Mutating a nanobody against DNA polymerase III subunit beta

The starting design is a 125-residue nanobody modelled against DNA polymerase III subunit beta, or possibly one domain of it, from an unclassified Bacteroidota. Its CDR2 loop rests on the target around a helix, while CDR3 adds aromatic packing and salt bridges. All structures and outcomes here come from computation, not measurement.

Target: MREDLDDIVECLRGHEHVEAAWLFGSLAQGRERPGSDLDVAVLGERPLSATDKKQLIERLARVSGRPVDLIDLQATRGPIVGRVLQDGTLLFCDDTVLYAELIKRWWFDQADWLPYRRRILKDRRERWMRS

Starting design: QVQLVESGGGSVQAGGSLRLSCAASGRTIGNYTMAWFRQAPGKERENVAVIFQLNVITYYAESVKGRFTISRDNAKNTVYLQMNSLKPEDTAVYYCAATQRFPYYPDDESEYDYWGQGTQVTVSS

Numbering is sequential along each chain, with no antibody scheme. Mutated residues are the binder's, and the residues they touch are the target's. Each variant is made from, and compared with, the best design so far.

Problem. Tyr104 to Lys replaces a CDR3 ring lying against Gln86. Would this variant be predicted to bind better or worse?

Solution. Neither; about the same, so it is not kept. Lysine still touches Gln86 and also reaches Trp106, suggesting that its long chain can stand in for the ring.

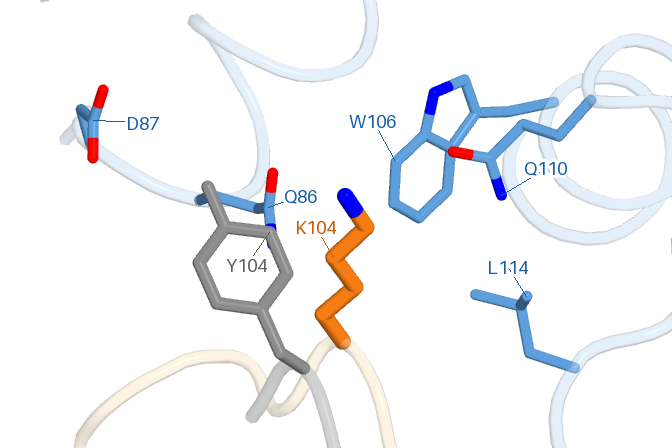
Tyr104 to Lys near target Gln86 and Trp106, with the old side chain gray, the new one orange and target residues blue. Throughout, dashed lines are the polar contacts of just the one model drawn; only those that persist from model to model count as bonds in the text.

Problem. Gln53 to Leu, Phe102 to Pro and Asp108 to Lys come together. Gln53 hydrogen-bonds to Tyr99; Phe102 touches Leu85, Gln86, Ile103 and Trp106; Asp108 has no steady partner. What is the expected affinity change?

Solution. A predicted decrease. The variant cannot be placed reliably, so contacts offer no explanation, though proline could distort CDR3.

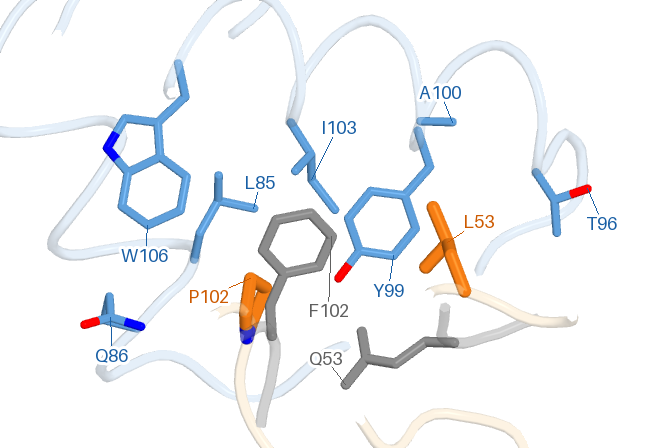
Phe102 to Pro and Gln53 to Leu near target Leu85, Tyr99 and Trp106.

Problem. Phe102 to Ser alone removes the ring from Leu85, Gln86, Ile103 and Trp106. Would weaker binding be predicted?

Solution. No; better binding is predicted, and the mutation is kept. Ser102 hydrogen-bonds to Tyr99 and pairs backbone to backbone with Leu85. The binder's Phe52, Val56 and Ile57 gain contacts too, so the small residue may let this version settle closer.

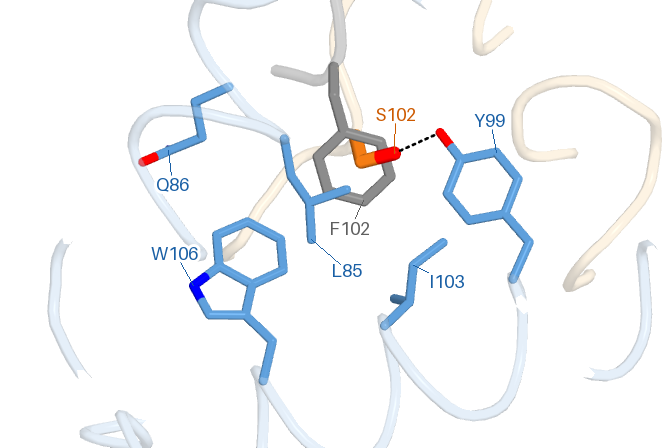
Phe102 to Ser near target Leu85, Tyr99 and Ile103.

Problem. Consider Val56 to Ile, Ile57 to Phe and Tyr104 to Leu. Val56 touches Thr96, Tyr99 and Ala100; Ile57 touches Ala100, Ile103, Lys104 and Trp107; Tyr104 now meets Trp106, Trp107 and Gln110, and hydrogen-bonds to the backbone of Gln110 and Ala111. Are these mutations likely to hurt?

Solution. No, they are predicted to help, and all are carried forward. Ile56 covers Tyr99 and Ala100, Phe57 keeps the same partners, and Leu104 touches Trp106 and Gln110. Nonpolar packing may improve, but no single mutation can be credited.

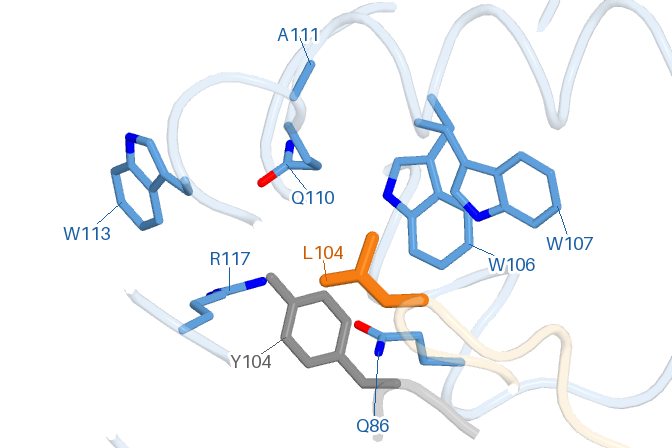
Tyr104 to Leu near target Trp106, Trp107 and Gln110.

Problem. Asn31 to Val, in CDR1, removes a hydrogen bond to the Leu90 backbone. Ile56 to Val and Phe57 to Ser shrink the side chains covering Tyr99, Ala100, Ile103, Lys104 and Trp107. Is this variant predicted to be the better binder?

Solution. No, it is predicted to be far worse. No dependable placement emerges, so contacts cannot tell us why.

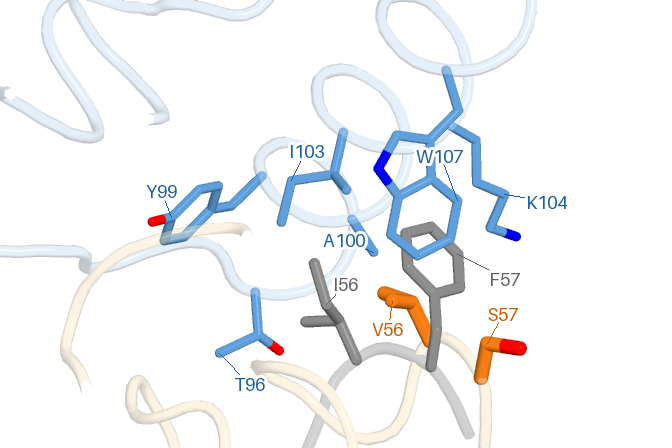
Ile56 to Val and Phe57 to Ser near target Tyr99, Ile103 and Trp107.

Problem. Asn31 to Val now comes with Asn55 to Gly and Leu104 to Lys. Asn31 bonds to Leu90, Asn55 has no steady contact, and Leu104 touches Trp106 and Gln110. Would predicted binding be better or worse?

Solution. Worse. Lys104 keeps both partners and hydrogen-bonds to Gln110, but Val31 and Gly55 find none. The unreplaced bond to Leu90 or a looser CDR2 might be responsible.

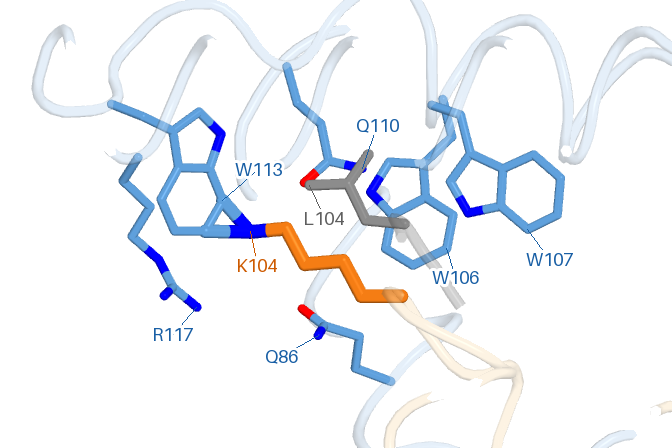
Leu104 to Lys near target Trp106 and Gln110.

Problem. Asn31 to Val and Leu104 to Lys, starting from those same contacts, are combined with Ser102 to Phe. Ser102 bonds to Tyr99 and the Leu85 backbone. What affinity change is expected?

Solution. A predicted increase, and all three are kept. The binder shifts: Val31 lies on Leu90 and Phe92, Lys104 meets Gln86, and Phe102 packs against Leu85, Ile103 and Trp106 while retaining the backbone bond. The binder's Gln100 now pairs with the backbone of Leu90, in a target strand. This new seating plausibly explains why a ring at 102 is welcome again, though the mutations' shares are unknown.

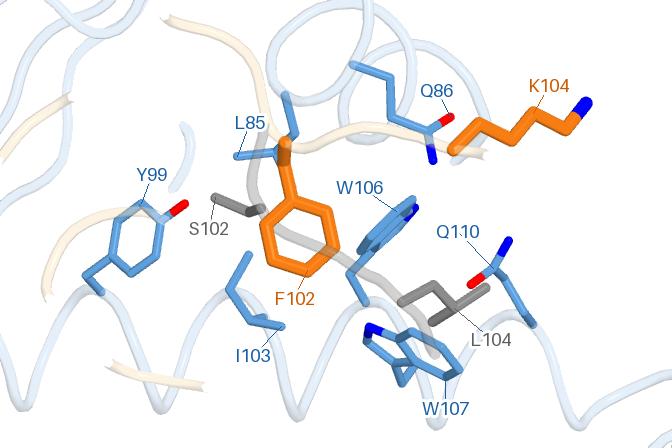
Ser102 to Phe and Leu104 to Lys near target Leu85, Gln86 and Trp106.

Problem. Gln100 to Arg, Arg101 to Gln and Phe102 to Tyr alter consecutive CDR3 residues. Gln100 touches Thr89 and bonds to Leu90; Arg101 lies along Gln86 and Asp87; Phe102 meets Leu85, Ile103 and Trp106. Is weaker binding expected?

Solution. Yes, much weaker binding is predicted. Gln101 and Tyr102 keep their neighbours, but the binder moves, Arg100 lacks the bonds to Leu90, and Val31 leaves Phe92. A loosened hold on the strand is a likely contributor.

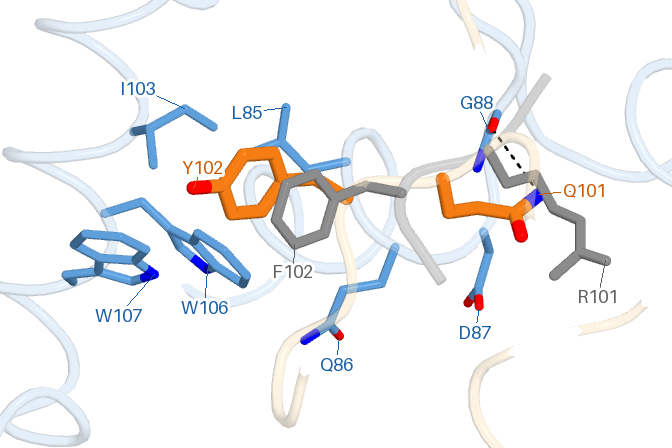
Phe102 to Tyr and Arg101 to Gln near target Leu85, Asp87 and Trp106.

Problem. Phe57 to Ser removes a CDR2 ring that now touches only Ile103. Is that likely to hurt the interaction?

Solution. No, it is predicted to help, and it is kept. Ser57 only grazes Trp107, but the binder adjusts, bringing its Leu54 onto Thr96 and its Ile56 onto Ala100. In this seating, the ring may have held the loop away from the helix.

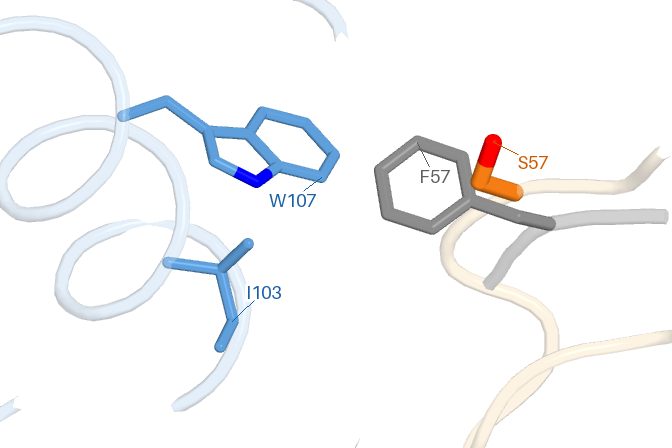
Phe57 to Ser near target Ile103 and Trp107.

Problem. Asp108 to Ser removes a CDR3 charge with no steady partner. Is this predicted to be the better binder?

Solution. No, it is predicted to be comparable and is not kept. The binder shifts, but serine finds no partner either, so this position probably contributes little.

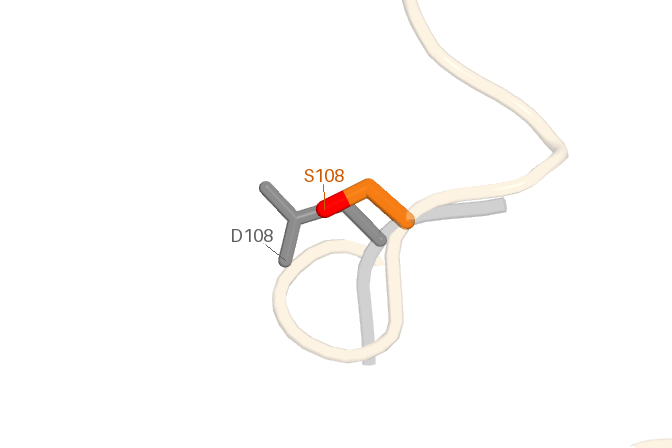
Asp108 to Ser, with no target residue close enough to draw.

Problem. Val31 to Asn restores the original residue where valine rests on Leu90 and Phe92. Would predicted binding be better or worse?

Solution. Far worse. Asparagine touches only Leu90, the binder moves, and its Gln100 loses a hydrogen bond to the Leu90 backbone. In this seating, nonpolar valine seems to suit the greasy strand surface and steady CDR3 beside it.

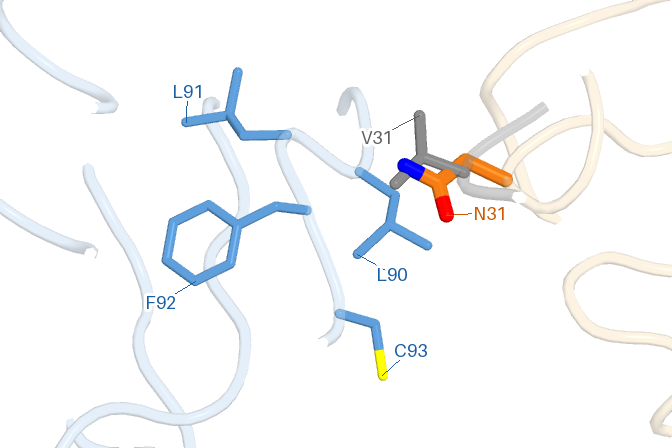
Val31 to Asn near target Leu90 and Phe92.

Problem. Take Gln53 to Ile, Leu54 to Ile and Asp107 to Gln. Gln53 touches Leu90 and hydrogen-bonds to Tyr99; Leu54 covers Cys93, Thr96 and Tyr99; Asp107 forms a salt bridge with Arg119. What is the expected affinity change?

Solution. A large predicted decrease. Both isoleucines pack on the helix, but the Tyr99 bond and salt bridge vanish, and the shifted binder loses Gln100's backbone pairing with Leu90. The new packing apparently cannot replace these polar links.

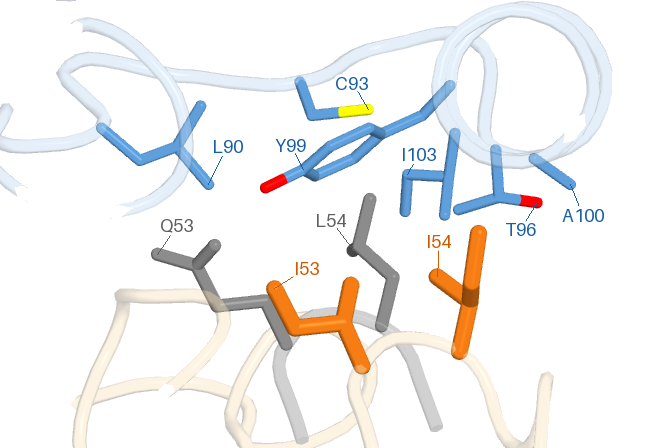
Leu54 to Ile and Gln53 to Ile near target Leu90, Thr96 and Tyr99.

Problem. Val31 to Ser, Gln100 to Lys and Arg101 to Lys replace the residues holding Leu90, Phe92, Thr89, Gln86 and Asp87. Would weaker binding be predicted?

Solution. Yes, far weaker binding is predicted. The model finds no trustworthy arrangement to inspect, although the result fits the cost of a polar residue at 31.

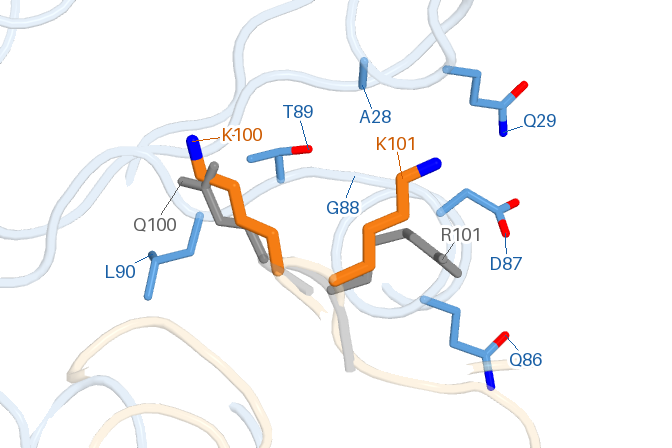
Arg101 to Lys and Gln100 to Lys near target Asp87, Thr89 and Leu90.

Problem. Phe102 to Leu replaces the ring now lying among Leu85, Ile103, Trp106 and Trp107. Is it likely to hurt?

Solution. Yes, weaker binding is predicted. Leucine keeps Trp106 and Leu85, backbone bond included, but misses Ile103 and Trp107. It probably underfills the hollow in this seating.

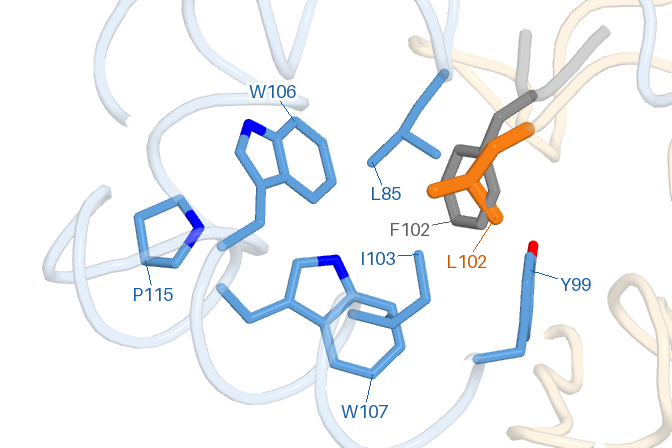
Phe102 to Leu near target Leu85, Ile103, Trp106 and Trp107.

Problem. Consider Tyr59 to Thr, Arg101 to Ile and Asp107 to Phe. Tyr59 touches Tyr116, Arg101 lies along Asp87 and bonds to the Gln86 backbone, and Asp107 pairs with Arg119. Is this variant predicted to be the better binder?

Solution. No, it is predicted to be far worse. Thr59 and Phe107 have no steady partners, Ile101 merely touches Gln86, and CDR2 shifts. Several lost anchors could share the blame.

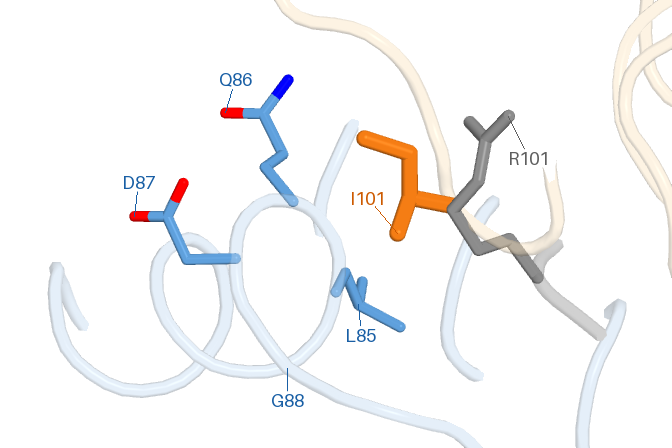
Arg101 to Ile near target Gln86 and Asp87.

Problem. Arg101 to Gln alone removes the charged residue that lies along Gln86 and Asp87 and bonds to the Gln86 backbone. Would predicted binding be better or worse?

Solution. Worse. Glutamine keeps both neighbours but bonds to the Asp87 backbone instead, and the binder shifts. Arginine's reach, or its positive charge near Asp87, may matter.

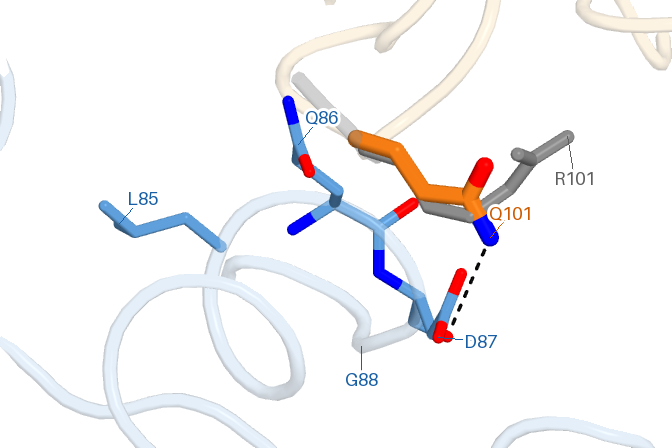
Arg101 to Gln near target Gln86 and Asp87.

The best design overall is the one reached with Phe57 to Ser alone. Its interface is confidently modelled, and it is predicted to bind far better than the start. Its net mutations are Asn31 to Val, Val56 to Ile, Ile57 to Ser and Tyr104 to Lys.

Final design: QVQLVESGGGSVQAGGSLRLSCAASGRTIGVYTMAWFRQAPGKERENVAVIFQLNISTYYAESVKGRFTISRDNAKNTVYLQMNSLKPEDTAVYYCAATQRFPKYPDDESEYDYWGQGTQVTVSS

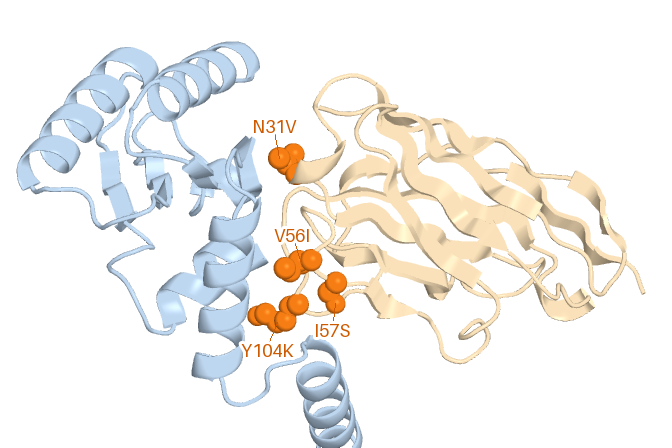
The final complex, with the target pale blue, the binder pale orange and side chains that differ from the start as orange spheres.

The predictions favor a binder that holds both the target's strand and its neighbouring helices. In the final seating, single mutations support nonpolar valine at binder position 31 over Leu90 and Phe92, arginine at 101 beside Asp87, phenylalanine at 102 among Leu85, Ile103 and the tryptophans, and a small residue at 57. Combined mutations suggest, less directly, keeping Gln100 paired with Leu90, Gln53 bonded to Tyr99, aliphatic residues at 54 and 56, Tyr59 against Tyr116, and Asp107 opposite Arg119. Positions 104 and 108 appear more tolerant. Once the binder sits this way, the predictions argue against a polar residue at 31, a bulky ring at 57, leucine at 102, and trading hydrogen bonds or salt bridges for nonpolar bulk.